# Side-chain changes in a nanobody directed at an IDEAL domain-containing protein

The target was an IDEAL domain-containing protein from Bacillaceae, possibly a single domain of the full protein. Its site was largely helical, with a few loop residues, and mixed hydrophobic and polar side chains.

Target sequence: MMINLYAQWCVNHEIDAVKLYKQAYPSQQDNELLVSIIDDTEKNSLQVNTDTLLQVLQLFGNDDLAFEVSQAALKQK

The binder was a 118-residue nanobody (VHH), whose three variable loops are called CDR1, CDR2 and CDR3.

Starting sequence: QVQLVEYGGGSVQAGGYLRLSCVASGSISSFDVMGWYRQAPGKERELVASITSSGLTRYADSVKGRFTISRDNAKNTVYLQMNSLKPEDTAVYYCAAAEEGDPLDYYWGQGTQVTVSS

A model of the two together, with the target as the first chain:
């Protein structure tokens, strides 16, 4: 499932998945499924390549989230 | 340690064209994603375009249809073709790259100035 892969990537890279999701879809209500998946996600229990995540997001038509992932992946702290 | 250096900035009239290059001191095949940010005076840096190791591209809404990102792994170079330039494209343009790591390893160039006159 795409959202599980997205959550794993965020947890692995210490990125706030809920905040990033809200940036991509600001008019949507809180995503309770995403919150529950994050709660069940252990850091690095699965390695998620950024390119692979972006390909999956594009496959499922999640272009706005893919843009936010790309931005987060390149943003210098 | 990989270094990124931007080339191709300059001054151009509105409607004009520029091509930016980002040359890496090492292989770019190890970068999961590379891209271009820009920072206009008084504004935060924003992602302009990105390209992944498999060639998947993404663009900010403000540049779609006008800018094209591409890469040449043999030359360790990423390009940004900027067409139909507007005064609001005036900014310092930074090349950035991320390598797989825990967390991701980030690399940034020093930036190149692009100035678009009306």
């Amino acid at each position: 499932m795409m959202i599980n892969l997205y959550a794993q990537w965020c947890v692995n890279h210490e990125i706030d998945a809920v905040k990033l999701y809200k940036q991509a879809y600001p008019s949507q209500q809180d995503n309770e499924l995403l919150v529950s998946i994050i709660d069940d996600t252990e850091k690095n229990s699965l390695q998620v390549n950024t390119d692979t995540l972006l390909q999956v997001l594009q496959l499922f038509g999640n272009d706005d989230l893919a843009f936010e992932v790309s931005q987060a992946a390149l943003k210098q702290k | 340690q990989v270094q990124l250096v931007e080339y191709g900035g300059g001054s151009v009239q509105a409607g004009g064209y520029l091509r930016l290059s980002c040359v890496a001191s090492g292989s770019i095949s190890s970068f999961d994603v590379m891209g271009w940010y820009r920072q206009a005076p008084g504004k935060e840096r924003e992602l302009v375009a990105s390209i992944t190791s498999s060639g998947l591209t993404r663009y900010a809404d403000s540049v779609k249809g006008r800018f094209t990102i591409s890469r040449d792994n043999a030359k360790n170079t990423v390009y940004l073709q900027m067409n139909s330039l507007k005064p609001e494209d005036t900014a310092v343009y930074y090349c950035a790259a991320a390598e797989e790591g825990d967390p991701l390893d980030y690399y940034w160039g020093q930036g190149t100035q692009v100035t678009v006159s009306s």

Residues are numbered sequentially along each chain, not by an antibody scheme. All structures and binding outcomes were computed, and none was checked by experiment. Each variant was made from, and compared with, the best design so far, called the template.

## Variant 1: A98Y

A98 in CDR3 only grazed target A73 and L74. With tyrosine there, predicted affinity fell. The variant could not be placed reliably on the target, perhaps because the ring was hard to accommodate.

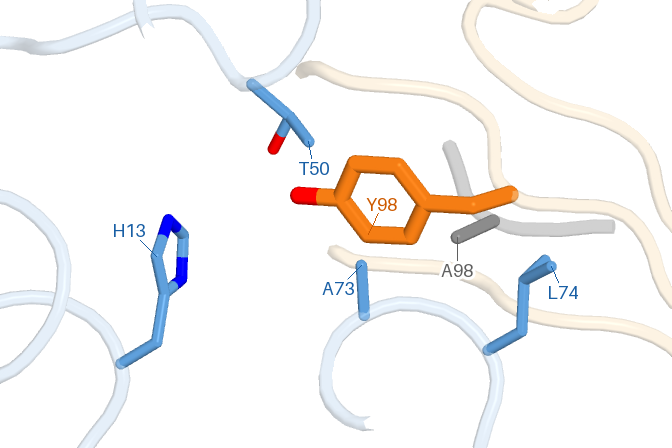
A98Y laid onto the template's pose, with the old side chain in gray, the new one in orange and target H13, T50, A73 and L74 in blue. Only one of the repeated predictions is pictured each time, with dashes for its possible hydrogen bonds; only those that persist from model to model count as bonds in the text.

## Variant 2: D32N

D32 in CDR1 hydrogen-bonded to target N49 and the backbone of T50, and rested against T50. Changing it to asparagine left predicted affinity about level, and the template was kept. N32 retained only the bond to N49, suggesting that the charge and the T50 contacts contributed little.

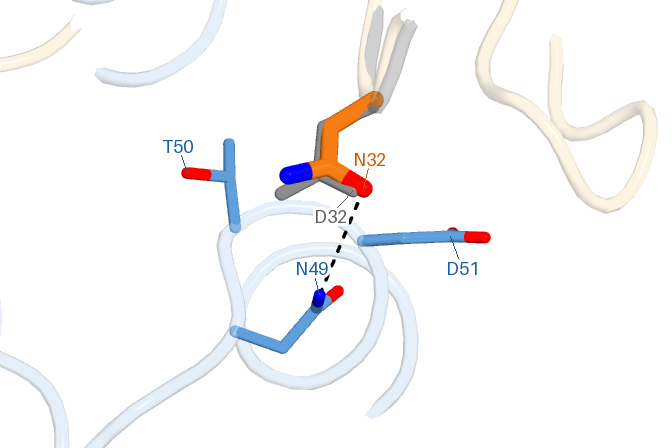
D32N beside target N49, T50 and D51.

## Variant 3: D32S and E100D

This variant replaced the same D32 with serine and shortened E100 in CDR3, which lay loosely near target H13, V48, N49 and T50, to aspartate. Predicted affinity rose, and both changes entered the template.

S32 made only faint contact, whereas D100 settled against target N49 and T50 and hydrogen-bonded to both, including the T50 backbone. Elsewhere, the backbone of binder L104 gained a bond to target H13, and binder D102 lost its salt bridge to target K43. The shorter acid at 100 may have suited this polar patch, although the variant did not separate the two changes.

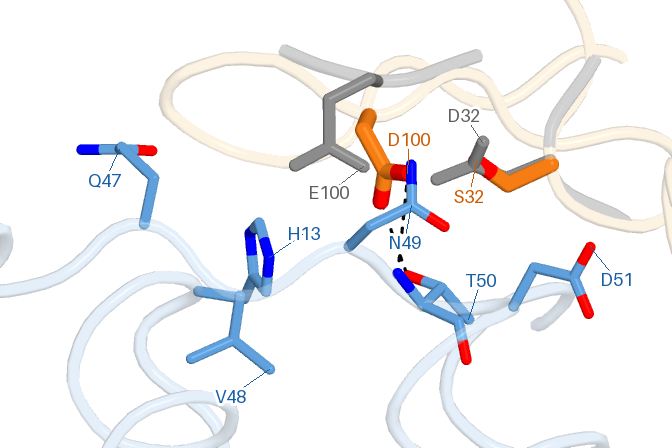
D32S and E100D with target H13, Q47, V48, N49, T50 and D51.

## Variant 4: V33M

V33 in CDR1 sat against target L74. Methionine in its place was predicted to impair binding. No dependable pose emerged, so it could only be inferred that a compact side chain fitted better than a long, flexible one.

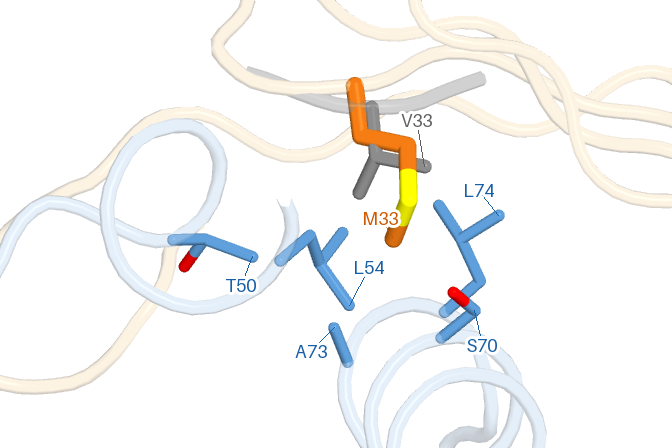
V33M among target T50, L54, S70, A73 and L74.

## Variant 5: L104R

L104 in CDR3 lay against target H13 and A73, with its backbone bonded to H13. Arginine made no appreciable difference to predicted affinity and was not adopted. It touched the same residues and hydrogen-bonded to H13 and the target backbone at A72 and A73. The cost of desolvating and ordering an arginine may have offset those bonds.

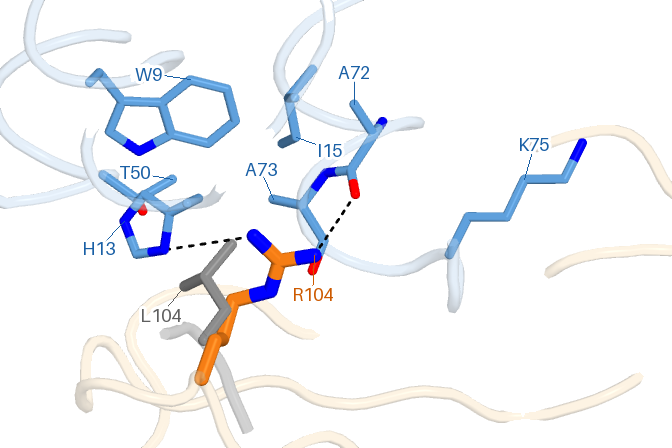
L104R near target W9, H13, A72 and A73.

## Variant 6: G35Q and S54N

G35 in CDR1, which scarcely reached target L74, became glutamine. S54 in CDR2, which bonded to target D51 through both backbone and side chain, became asparagine. Predicted affinity fell sharply, and the binding geometry was uncertain. Crowding at the former glycine or disruption around D51 could have been responsible.

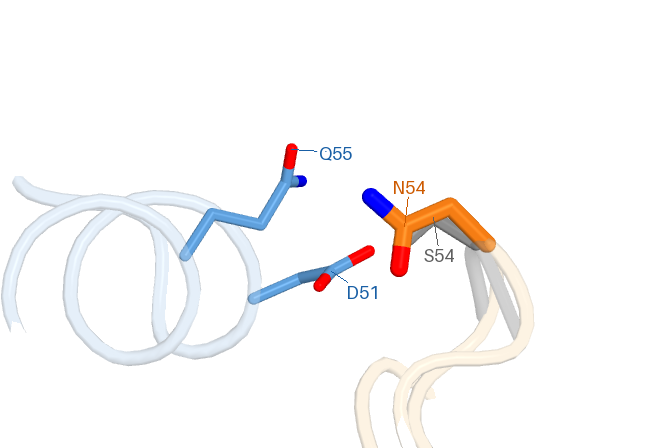
S54N laid onto the template's pose, with target D51 and Q55.

## Variant 7: R58F

R58 in CDR2 formed a salt bridge with target D63, hydrogen-bonded to target Q58 and the D63 backbone, and touched A66. Phenylalanine was predicted to improve binding and was carried forward.

The ring packed against target L54, Q58 and A66. Binder S50 gained a bond to target S70, and binder T52 met target L54, while binder L47 lost contact with S70 and binder L104 lost its bond to target H13. Covering this partly hydrophobic surface was probably worth more than the salt bridge.

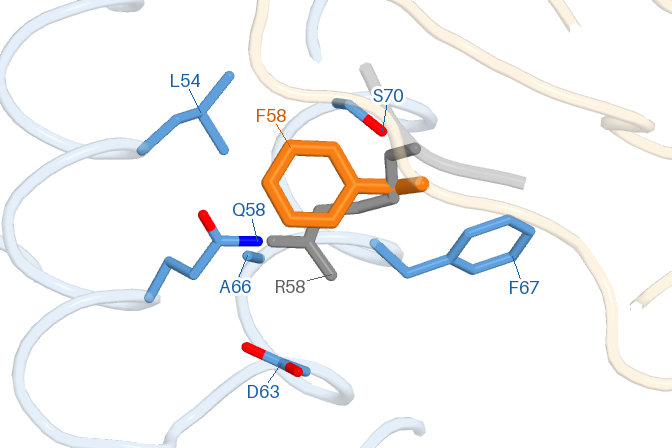
R58F with target L54, Q58, D63, A66, F67 and S70.

## Variant 8: A98W and D102Q

In CDR3, A98, still at the fringe of target A73 and L74, became tryptophan, and D102 became glutamine. In this template's model, D102 bonded to target N44 and again formed a salt bridge with K43. The variant had lower predicted affinity.

W98 reached target H13 and A73, but Q102 held no consistent contact. Either the lost polar interactions or the bulk at 98, where tyrosine had also been unfavorable, may have outweighed the new packing.

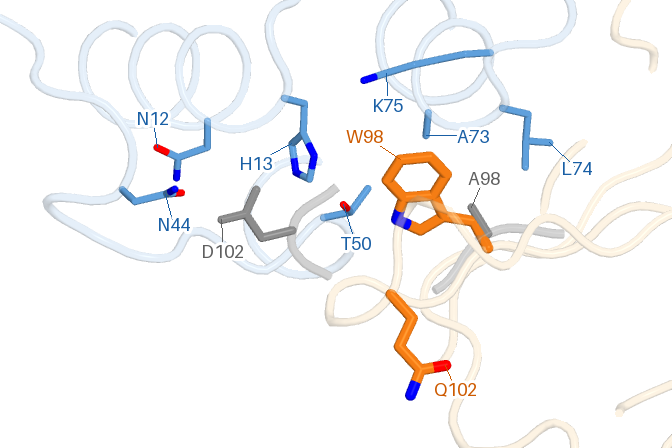
A98W and D102Q near target H13, N44, A73 and L74.

## Variant 9: G35N and S53R

Asparagine replaced G35, just within reach of target L74, and arginine replaced S53, a CDR2 residue hydrogen-bonded to target D51. Together they were predicted to impair binding.

N35 bonded to the target backbone at S70, and both it and binder A98 packed against target L74. However, R53 hardly engaged target D51, and binder S54 lost its backbone bond to that residue. Binder V33 and Y106 also lost their packing against target L74 and K77, respectively. Filling the space at 35 may have displaced its neighbors, though the arginine could also have contributed.

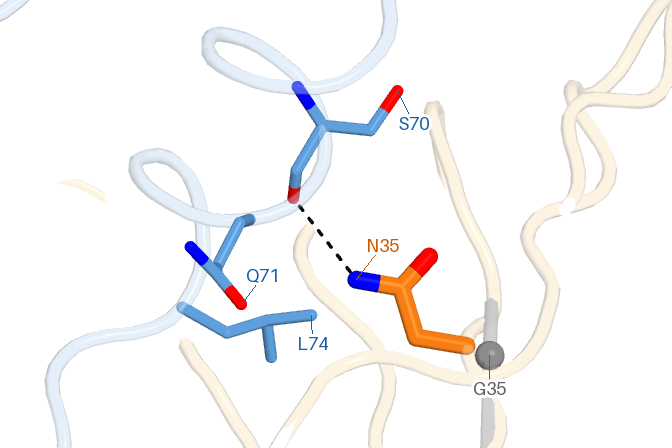
G35N beside target S70, Q71 and L74.

## Variant 10: S53G

Glycine removed the S53 hydroxyl that bonded to target D51. Predicted affinity was essentially unchanged, and serine stayed in the template. G53 bonded to D51 through its backbone instead, so the hydroxyl appeared dispensable.

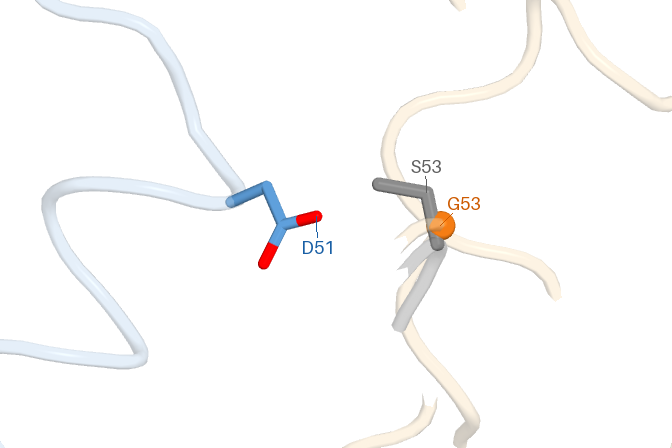
S53G next to target D51.

## Variant 11: A96Y

A96, at the base of CDR3, made marginal contact with target L74. Predicted affinity was lower with tyrosine. The ring did pack against L74, but binder F58 lost contact with target Q58, and framework residue W108 lost its bond to the L74 backbone. The added bulk probably shifted the wider interface.

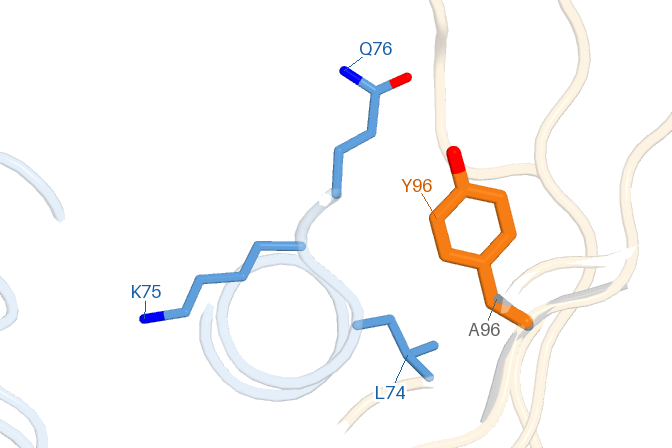
A96Y with target L74, K75 and Q76.

## Variant 12: F58A

The ring of binder F58 covered target L54, Q58 and A66. When it was trimmed to alanine, predicted affinity fell. A58 merely brushed target Q58 and F67, and binder S50 lost its bond to target S70, although binder L47 regained contact there. This suggested that the benefit of R58F came from the ring itself, beyond the removal of arginine.

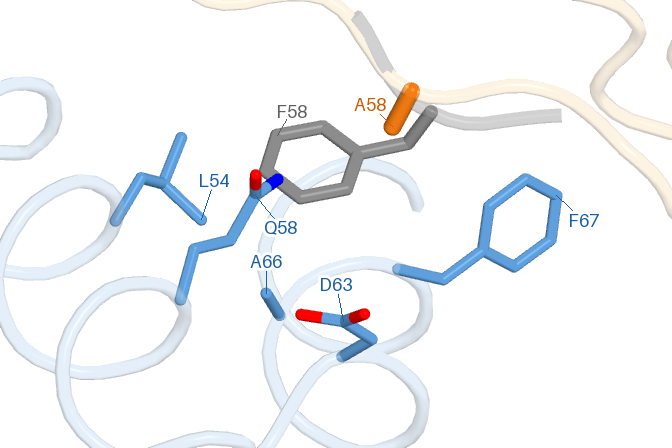
F58A among target L54, Q58, D63, A66 and F67.

## Variant 13: Y106Q

Y106 in CDR3 lay along Q76 and K77 at the end of the target chain and hydrogen-bonded to their backbone. With glutamine, predicted affinity was much higher, and this variant became the template.

Q106 bonded to the backbone of target A73 and packed against L74. Its contacts had thus moved from the tail to the helix, which plausibly offered a more ordered anchor.

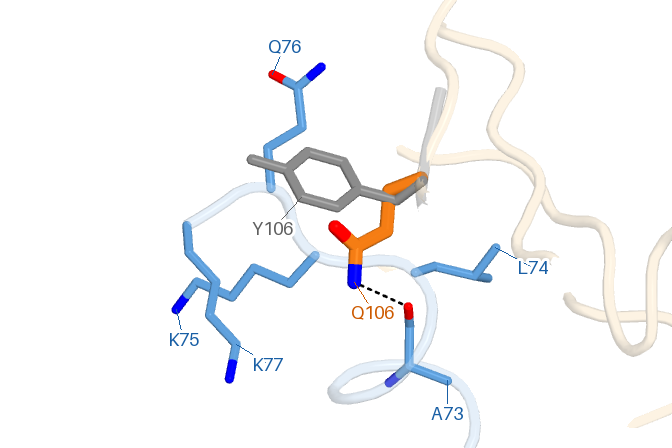
Y106Q alongside target A73, L74, K75, Q76 and K77.

## Variant 14: S53Y

S53, still bonded to target D51, was changed to tyrosine. Predicted affinity held about steady, and the change was not kept. Y53 only skimmed D51, while binder T52 gained packing there and binder F58 lost contact with target Q58. Position 53 seemed to tolerate both a large ring and the loss of its hydrogen bond.

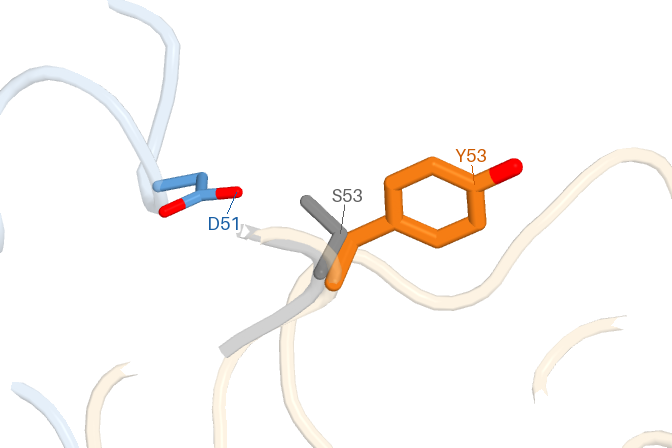
S53Y near target D51.

## Variant 15: S53A and L104R

Alanine replaced S53 beside target D51, and arginine replaced L104, which rested on target H13 and A73. The pair was predicted to impair binding.

A53 had little contact with D51, and R104 now lay against target Q76. Binder L56 and F58 both lost their packing against target Q58, as did binder Q106 against target L74. Because position 53 had tolerated other single changes, arginine may have been less compatible with this template than with the earlier one, but neither change was tested alone here.

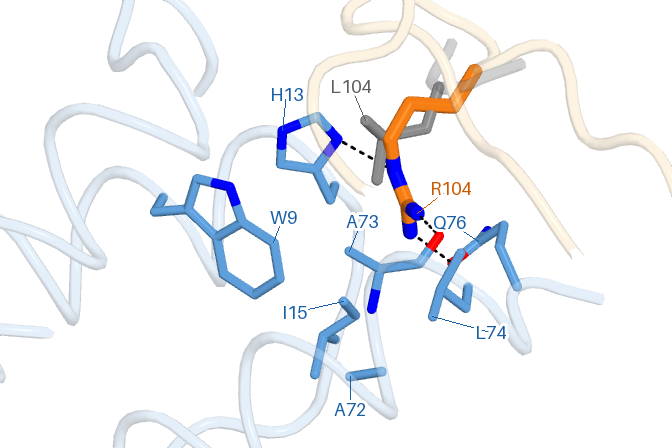
L104R with target H13, A73, L74 and Q76.

## Variant 16: S53G

Glycine again replaced S53 and its side-chain bond to target D51, now in the template containing Q106. Predicted affinity remained about the same, so the template stood. As before, a backbone bond to D51 appeared, consistent with little need for this side chain.

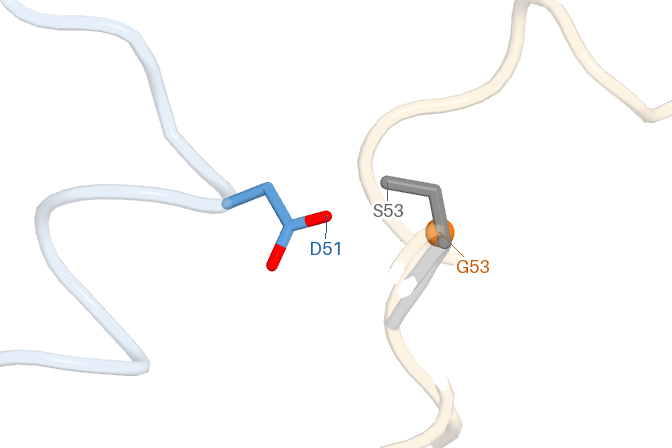
S53G beside target D51.

## Variant 17: S32D

S32, which rested against target T50, was returned to the original aspartate. The reversal had no clear effect on predicted affinity, and serine was retained. D32 kept the T50 contact and bonded to target N49, while binder Q106 gained a bond to the target backbone at K75. This indifference pointed to E100D as the likelier source of the gain in variant 3.

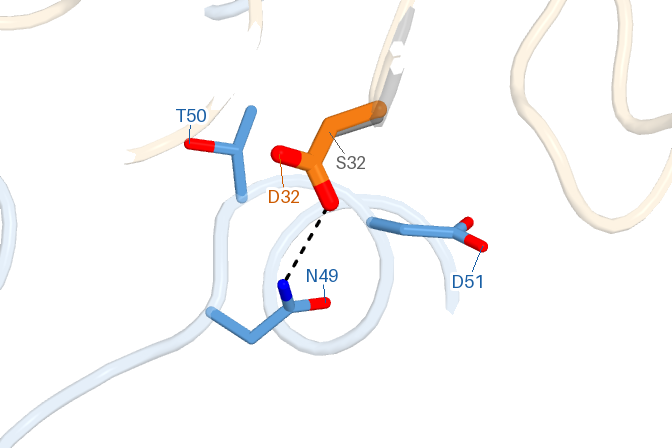
S32D with target N49, T50 and D51.

## The final design

The best design was variant 13, which carried D32S, R58F, E100D and Y106Q. Its predicted affinity was far higher than that of the starting nanobody, and its interface was modelled with confidence.

Final sequence: QVQLVEYGGGSVQAGGYLRLSCVASGSISSFSVMGWYRQAPGKERELVASITSSGLTFYADSVKGRFTISRDNAKNTVYLQMNSLKPEDTAVYYCAAAEDGDPLDQYWGQGTQVTVSS

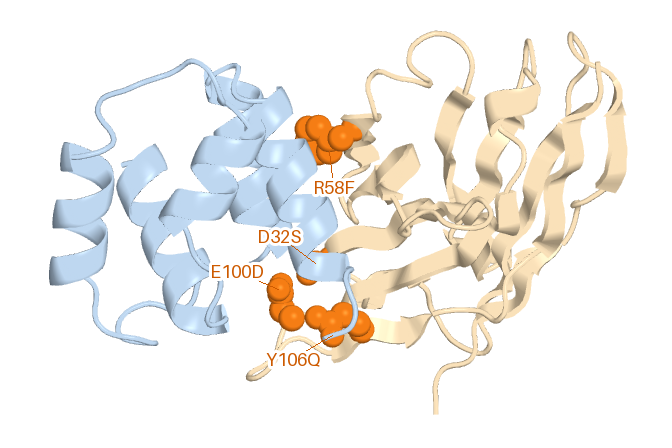
The final complex, with the target in pale blue, the binder in pale orange and the side chains that differ from the start as orange spheres.

## What this target wants from a binder

The predictions favored an aromatic ring at binder position 58, covering target L54, Q58, A66 and F67, and glutamine at 106, engaging the target helix at A73 and L74. Less directly, they supported a short acid at 100 to hydrogen-bond with target N49 and T50.

The rest of the modelled interface included binder V33, Y37, A96 and W108 around target L74, binder L47 and A60 against target F67, and binder T52, S53 and S54 bonded to target D51. Many of these were never varied alone, so their individual importance remained open. Binder positions 32 and 53 tolerated every single change tried.

The predictions mainly disfavored extra bulk near target L74. Every variant that enlarged binder position 33, 35, 96 or 98 had lower predicted affinity, although those at 35 also carried a second change. They therefore favored keeping these residues small and preserving the ring at 58, and gave no reason to pursue extra hydrogen bonds for their own sake.